# Mutating a minibinder against a clostridial sigma factor

The target is the RNA polymerase sigma-24 subunit, ECF subfamily, from Clostridia.

Target sequence: MKLLTAIKRSKNKDSNAFQVLFELFYSDVYKTSYFITQDFSLAEDATQEAFCKAFQKLDTLREFNKFGSWIKTIAARCAIDIMRKRQHFTVVEDFAQFSQDNYVNSLPQLLPENELEKNELKSCIKRAIYDLNPIYRQVIVMKYFLNLTSQEIADALDLPVGTVKSRLFRALNQLKISLQDENNSLGKEESLQ

Starting binder sequence: MTKAERRRILRLIISTIQILADNDKNGGDDGEPEIVRAARLLHLILAFAFDPKADEEILKAVQ

In silico complex, binder last:
Amino acid sequence: MKLLTAIKRSKNKDSNAFQVLFELFYSDVYKTSYFITQDFSLAEDATQEAFCKAFQKLDTLREFNKFGSWIKTIAARCAIDIMRKRQHFTVVEDFAQFSQDNYVNSLPQLLPENELEKNELKSCIKRAIYDLNPIYRQVIVMKYFLNLTSQEIADALDLPVGTVKSRLFRALNQLKISLQDENNSLGKEESLQ
Amino acid sequence: MTKAERRRILRLIISTIQILADNDKNGGDDGEPEIVRAARLLHLILAFAFDPKADEEILKAVQ
């Protein structure tokens, strides 16, 4: 079934057609959700909620070629909402402070020894991303994975565009600082050898 | 990948983030910061950690 046909039938509440959309976009919606939540369980919940909301609201989608960015945008909102509800006390009060604790137990899939070299780079990157405030991860993924403009992000999040722009600036700077700290640690080890 | 190569890659990523931040200092996403956005470096960073598309050749070497 072609994408546009699946969208059109899904707007008429054809659940078989929507299953096609689910299969086509699940991976991207999950990646969006996981980037924000950094937790496999929360990402799965946010992904399922996003598809549920998308099916209910599909009649509001005016441009079919925007379905992909539209559903990932719904996921970006769901991810933060679920974190606030499920991680309320820990996450709301101190995301940055407890990021490591949440993460140590959430990464069972990337362990083997032959990942030493690549996973050292990936580990540096993962730690830097994990340490970001979730609302920084949200705007980063919306800007650079979903390829939305700051105005489109602002509209999606019900925020002033100036707030989105300043949040993006701070998010990028924090990510830079975290990667610099990782790189400095590597440089010191290297210079001793 | 050697440790020196990791450091060079991290410096490249850091430099790209800095260019993006400078272009967006006043919130400009205007358009088309092609290179910088194309560096969608964070896209590459993230290749998500899940989808190491940017590091696909490295993943094959690990196997």
């Amino acid at each position: 079934m072609k994408l546009l046909t699946a969208i059109k039938r899904s707007k008429n509440k054809d659940s078989n057609a929507f299953q096609v959309l689910f299969e086509l976009f699940y991976s991207d919606v999950y990646k969006t959700s996981y980037f924000i939540t950094q937790d496999f369980s929360l990402a799965e919940d946010a992904t399922q909620e996003a598809f549920c909301k998308a099916f209910q609201k599909l009649d509001t989608l005016r441009e079919f070629n925007k379905f992909g960015s539209w559903i990932k945008t719904i996921a970006a909102r769901c991810a933060i909402d679920i974190m606030r509800k499920r991680q309320h006390f820990t996450v709301v009060e101190d995301f940055a402070q407890f990021s490591q604790d949440n993460y140590v137990n959430s990464l069972p899939q990337l362990l083997p020894e032959n990942e030493l070299e690549k996973n050292e780079l990936k580990s540096c990157i993962k730690r830097a991303i994990y340490d970001l405030n979730p609302i920084y991860r949200q705007v980063i993924v919306m800007k650079y994975f979903l390829n939305l403009t700051s105005q489109e992000i602002a509209d999606a999040l019900d925020l002033p565009v100036g707030t989105v722009k300043s949040r993006l600036f701070r998010a990028l700077n924090q990510l830079k600082i975290s990667l610099q700290d990782e790189n400095n640690s590597l440089g010191k080890e290297e210079s001793l050898q | 990948m050697t440790k020196a190569e990791r450091r060079r890659i991290l410096r490249l990523i850091i430099s790209t983030i800095q260019i993006l931040a400078d272009n967006d200092k006043n919130g400009g996403d205007d358009g088309e910061p092609e290179i910088v956005r194309a560096a969608r470096l964070l896209h590459l960073i993230l290749a998500f950690a899940f989808d190491p598309k940017a590091d696909e050749e490295i993943l094959k070497a690990v196997q």

Every structure and change in binding described here is predicted, not measured.

## The central helix contacts

Trial 1. Does D24E help or harm binding?

Prediction: It helps. Asp24, in the binder's first helix, hydrogen-bonds to target Tyr144. The longer glutamate instead forms a salt bridge with target Lys143 and rests against Leu168 and Phe169. Its extra methylene probably brings this nonpolar patch within reach. The variant becomes the baseline.

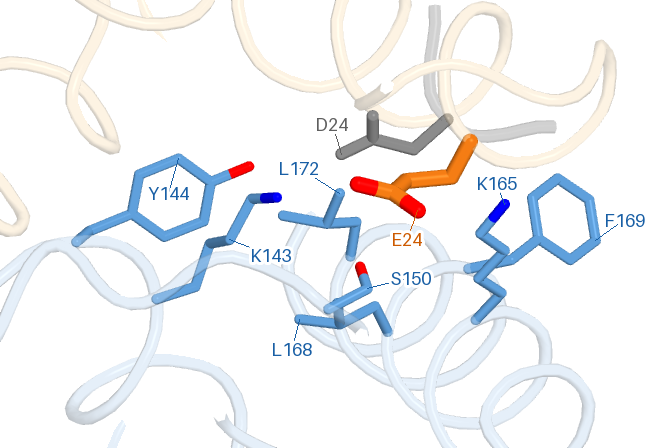
D24E near target Lys143, Tyr144, Leu168 and Phe169, with the old side chain gray, the new one orange and target residues blue. These views use one predicted model apiece and draw its polar contacts as dashes; the description keeps to bonds found in a majority of the models.

Trial 2. Is the effect of I45A on affinity enhancing, neutral or detrimental?

Prediction: Strongly enhancing. Ile45, in the binder's second helix, contacts target Ile125, Ile129 and Leu175, whereas alanine only grazes Ile125. The binder shifts, giving up some contacts while its Leu10, Leu20 and Ala39 meet target Cys124, Leu172 and Tyr144, respectively. The branched isoleucine may have kept the helices from seating well. I45A joins the baseline.

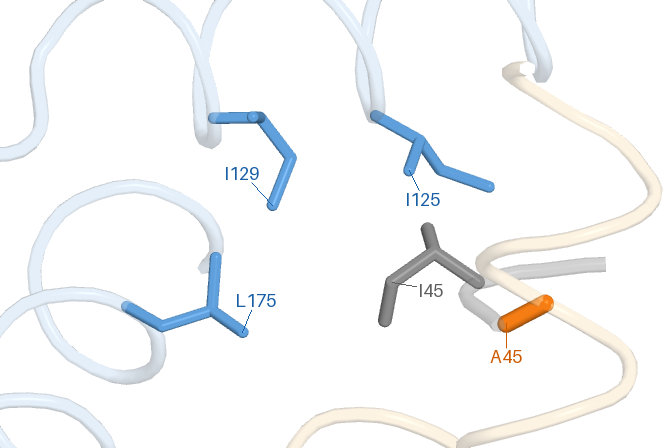
I45A beside target Ile125, Ile129 and Leu175.

Trial 3. Does the E24L variant show enhanced affinity over the baseline?

Prediction: No, comparable. In the shifted pose, binder Glu24 lies against target Leu168 and Phe169 without its earlier salt bridge. Leucine keeps both contacts and adds target Lys165, which suggests that packing matters more here than charge. The baseline keeps Glu24.

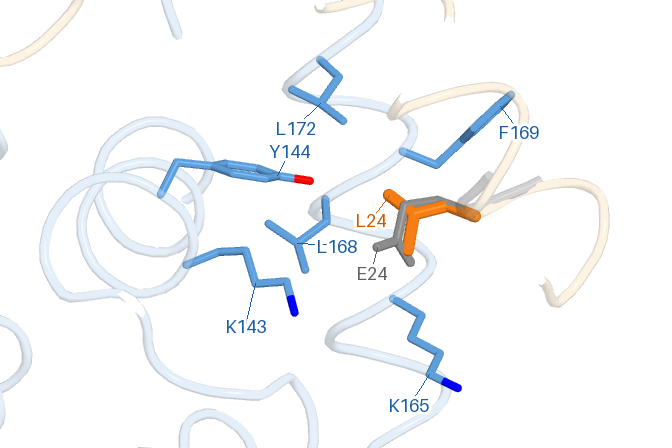
E24L near target Lys165, Leu168 and Phe169.

## The aromatic patches and the first helix's edge

Trial 4. Would R7Q+F50Y+I58F hurt how the binder sticks to the target?

Prediction: No, it should help. In the binder's first helix, Gln7 gives up arginine's salt bridge to target Glu190, keeps Leu186 and adds Asn183. In the second, Tyr50 retains the ring's contacts with target Tyr34, Phe35, Lys126 and Ile129 and adds a hydrogen bond to Gln38. In the third, Phe58 brushes target Leu121, where isoleucine had no lasting contact. Binder Ile13 also gains target Ile125. No single mutation can be credited, and all three enter the baseline.

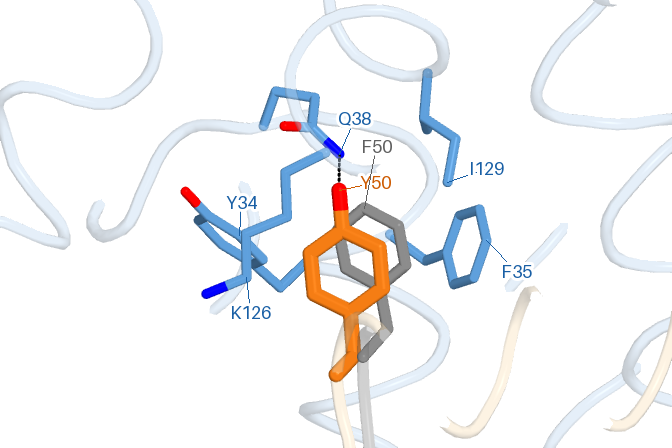
F50Y among target Tyr34, Phe35, Gln38, Lys126 and Ile129.

Trial 5. Would you expect Y50A to loosen the binder's hold?

Prediction: No, the hold is about the same. Alanine loses the hydrogen bond to target Gln38 and most of the ring's partners, lying instead against target Lys31, Phe35 and Phe145. A new salt bridge from binder Glu24 to target Lys165 may partly compensate. The ring appears dispensable, though the baseline keeps it.

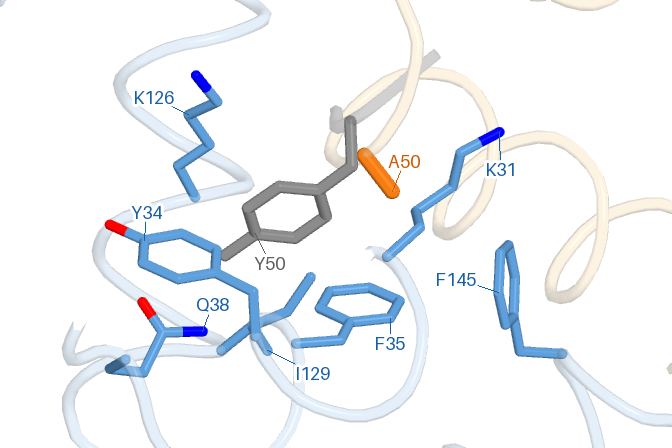
Y50A with target Lys31, Tyr34, Phe35, Gln38 and Phe145.

Trial 6. Put plainly, does L46Y help or harm binding?

Prediction: Neither, really. Leu46, in the binder's second helix, sits among target Phe35, Ile129, Ile140, Tyr144 and Phe145. Tyrosine keeps the first three, exchanges the others for Val141 and hydrogen-bonds to the Phe35 backbone. This hydrophobic patch seems to accept either large side chain. The baseline keeps Leu46.

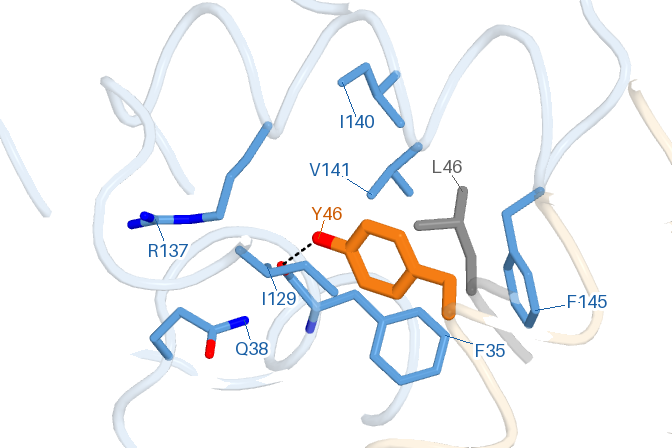
L46Y among target Phe35, Ile129, Ile140, Val141 and Phe145.

Trial 7. How would you classify R11E for affinity: enhancing, neutral or detrimental?

Prediction: Neutral. Both arginine and glutamate at this first-helix position only skim target Asn183, which probably explains why reversing the charge matters so little. The baseline is unchanged.

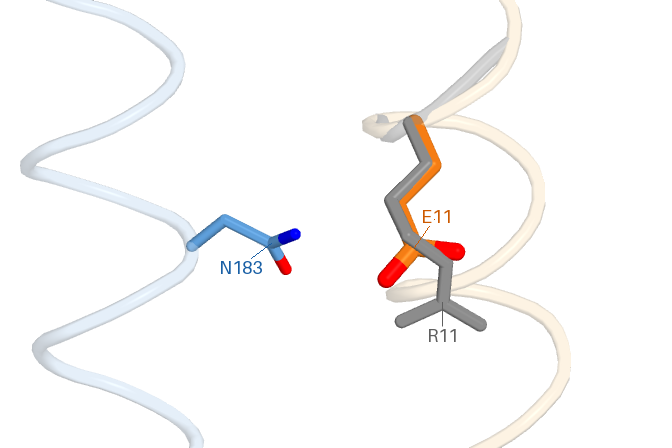
R11E beside target Asn183.

## Around target Tyr144 and Phe145

Trial 8. Does H43T give higher affinity than the baseline?

Prediction: No, comparable. His43, in the binder's second helix, hydrogen-bonds to the backbone of target Tyr144 and Phe145. Threonine keeps the Tyr144 bond and still leans on Phe145, so a smaller polar side chain appears sufficient. The baseline retains His43.

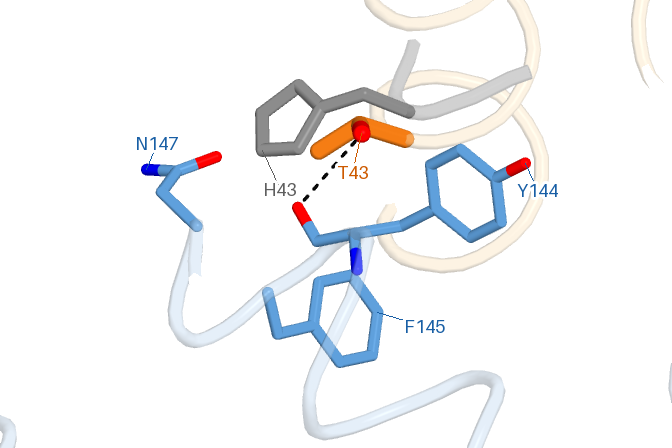
H43T near target Tyr144, Phe145 and Asn147.

Trial 9. Would Q18E+H43Q+A47S hurt binding?

Prediction: No, likely no real effect. Glu18, in the binder's first helix, stays against target Lys176 but loses glutamine's hydrogen bond to it. Binder Gln43 preserves the bond to the target's Tyr144 backbone, as threonine does. Binder Ser47, like alanine, hardly reaches target Phe145. None is carried forward.

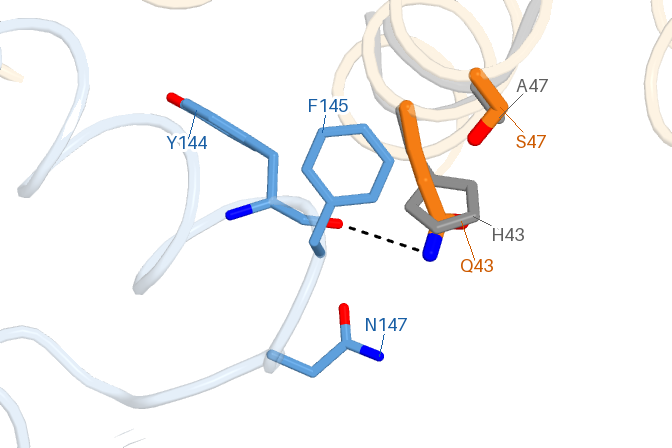
H43Q and A47S near target Tyr144, Phe145 and Asn147.

Trial 10. Would you expect I13V+L42S+L46Q to loosen the binder's grip?

Prediction: Yes, greatly. In the baseline, binder Ile13 meets target Ile125, binder Leu42 meets target Tyr144, and binder Leu46 occupies the patch around target Phe35 and Ile140. The variant cannot be placed reliably on the target, so its contacts are unknown. Making two leucines polar plausibly undermines the hydrophobic center of the interface, but the three effects cannot be separated. The baseline stands.

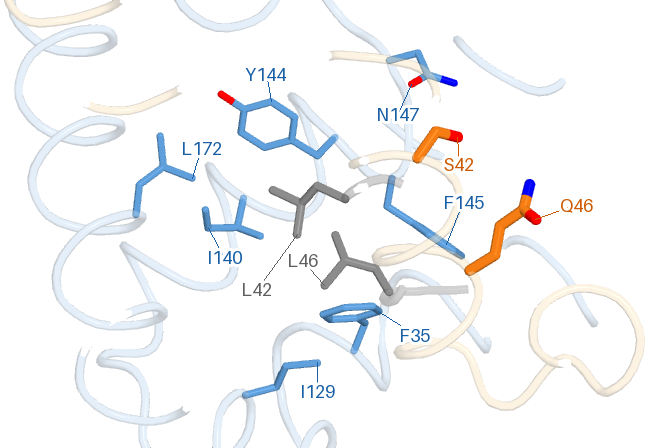
L46Q and L42S, laid onto the baseline's pose, near target Phe35, Ile129, Ile140, Tyr144 and Phe145.

Trial 11. Does L20W help binding or harm it?

Prediction: It harms. Leu20, in the binder's first helix, lies against target Tyr144 and Leu172. Tryptophan keeps both, reaches Lys143 and hydrogen-bonds to Tyr144, while binder Glu24 loses target Leu168. The contacts alone do not explain the decline, though the bulky ring may disturb nearby packing. The baseline keeps Leu20.

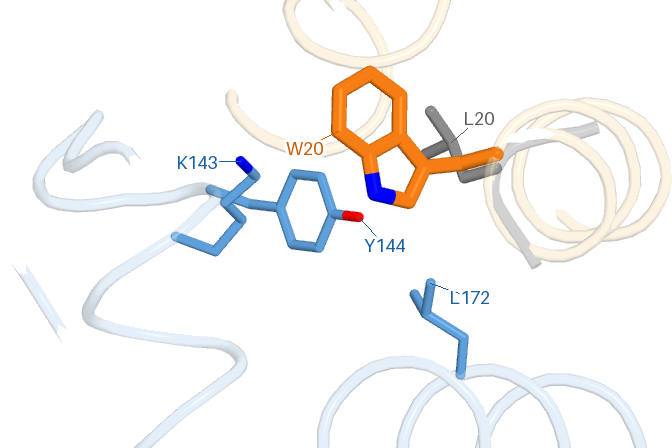
L20W beside target Lys143, Tyr144 and Leu172.

## Along the target helices bearing Leu121 and Lys176

Trial 12. Is M1F+L10R+A45Q enhancing, neutral or detrimental for affinity?

Prediction: Detrimental. Leu10, in the binder's first helix, nestles against target Leu121, Cys124 and Asn183; arginine trades these for a hydrogen bond to the Leu179 backbone. At the binder's N-terminus, Phe1 has less contact with target Leu121 than methionine does. Binder Gln45, like alanine, only grazes target Ile125. Lost nonpolar packing is a plausible cause, although added bulk at position 45 could contribute. The baseline is unchanged.

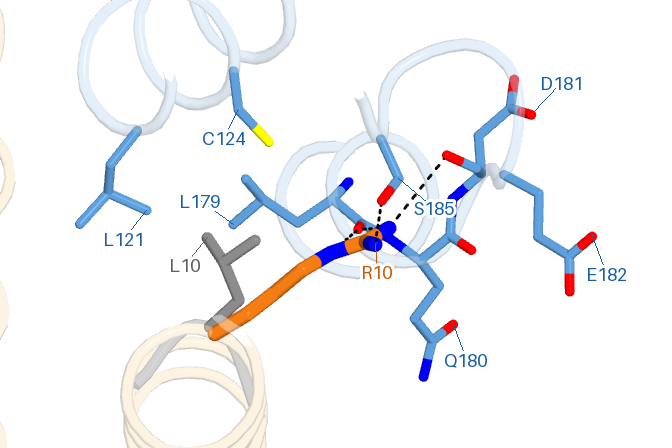
L10R near target Leu121, Cys124 and Leu179.

Trial 13. Does K25M+F48K+A49Q enhance affinity over the baseline?

Prediction: No, it is comparable. In the binder's first helix, Met25 takes over lysine's contact with target Phe169. In the second, Gln49 stays against target Ile125, while Lys48 loses phenylalanine's contact with target Leu121 and only brushes Lys122 and Ile125. A new hydrogen bond from binder Arg6 to the target's Asn119 backbone may offset the loss. These mutations are not kept.

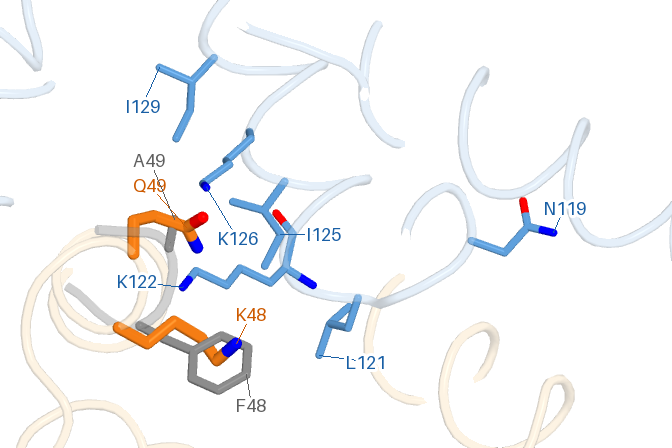
F48K and A49Q near target Leu121, Lys122 and Ile125.

Trial 14. Would Q18E+R37K+A47S hurt how the binder sticks?

Prediction: No, it should make little difference. Binder Glu18 again touches target Lys176 without glutamine's hydrogen bond, and no salt bridge forms despite the opposite charges. In the binder's second helix, neither Arg37 nor Lys37 has a lasting target contact, and Ser47 remains at the fringe of target Phe145. The baseline stands.

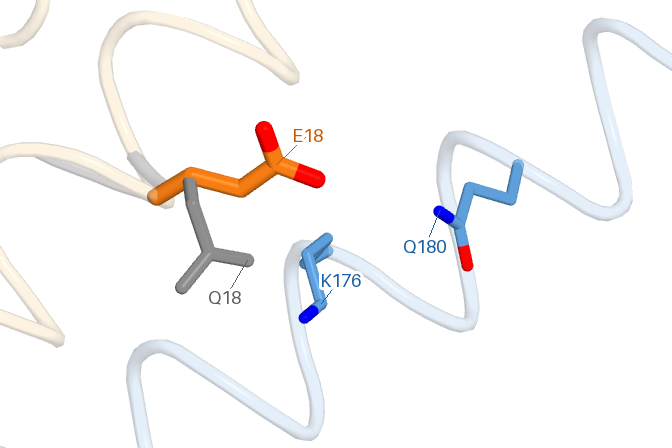
Q18E beside target Lys176 and Gln180.

Trial 15. Would you expect I13L to loosen the binder's hold?

Prediction: No, the hold is essentially unchanged. Both isomers rest on target Ile125 from the binder's first helix, so the branching of this hydrophobic side chain seems unimportant. The baseline keeps Ile13.

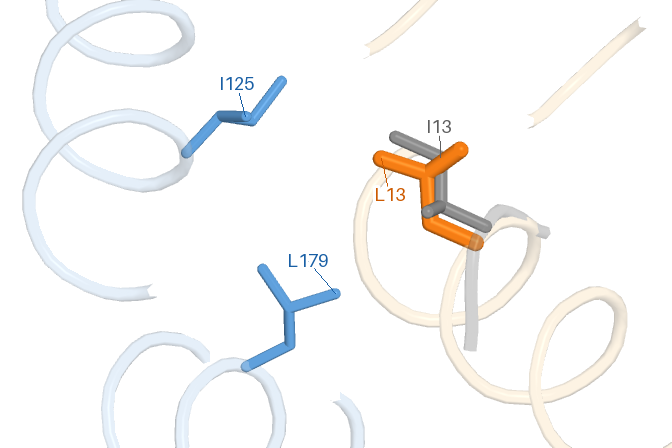
I13L near target Ile125 and Leu179.

Trial 16. Does K3H help or harm binding?

Prediction: Neither. Lys3, early in the binder's first helix, touches target Leu186 and hydrogen-bonds to its backbone. Histidine meets target Glu190 instead, apparently an even exchange at the rim of the interface. The baseline keeps Lys3.

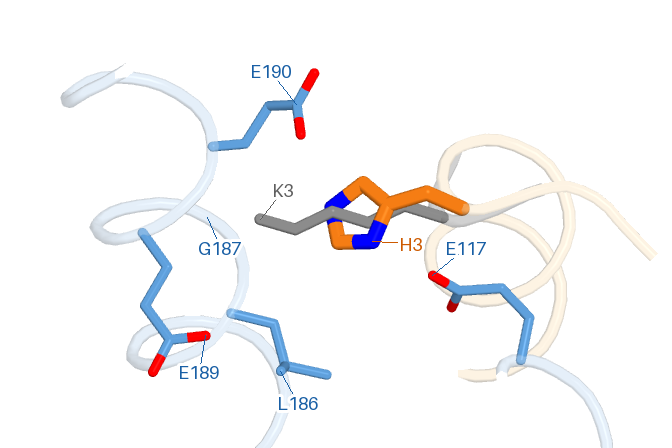
K3H near target Leu186 and Glu190.

## What the target wants from a binder

The best design carries R7Q+D24E+I45A+F50Y+I58F. Its interface is modelled with confidence, and it is predicted to bind far better than the start.

Final binder sequence: MTKAERQRILRLIISTIQILADNEKNGGDDGEPEIVRAARLLHLALAFAYDPKADEEFLKAVQ

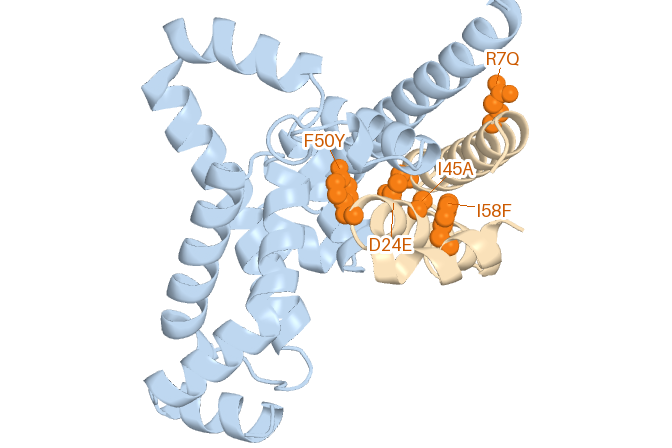
The final complex, with the target pale blue, the binder pale orange and side chains that differ from the start as orange spheres.

The predictions favor a closely fitting hydrophobic face on the binder's first two helices. The clearest preference is for a small residue, alanine rather than isoleucine, at binder position 45, opposite target Ile125. At position 24, glutamate is favored over aspartate, and leucine serves about as well, probably because both cover target Leu168 and Phe169. At position 20, leucine suits target Tyr144 and Leu172 better than tryptophan does.

Binder positions 10, 13, 42 and 46 appear to need sizeable nonpolar side chains, though the evidence comes from combined mutations. Leucine is tolerated at 13 and tyrosine at 46. Binder Ile14, Ile17 and Ala21 line the target helix from Phe169 to Gln180, but their preferences are untested. Every polar residue tried at position 43 keeps a hydrogen bond to the target's Tyr144 backbone. Binder Gln7, Tyr50 and Phe58 are favored as a group, while positions 3, 11, 18, 25, 37 and 47 to 50 tolerate the substitutions tried.

The predictions argue against extra bulk at positions 20 and 45 and, less certainly, against charged or small polar replacements for the binder's Leu10, Leu42 and Leu46. Fit appears to matter more than how many contacts any one side chain makes.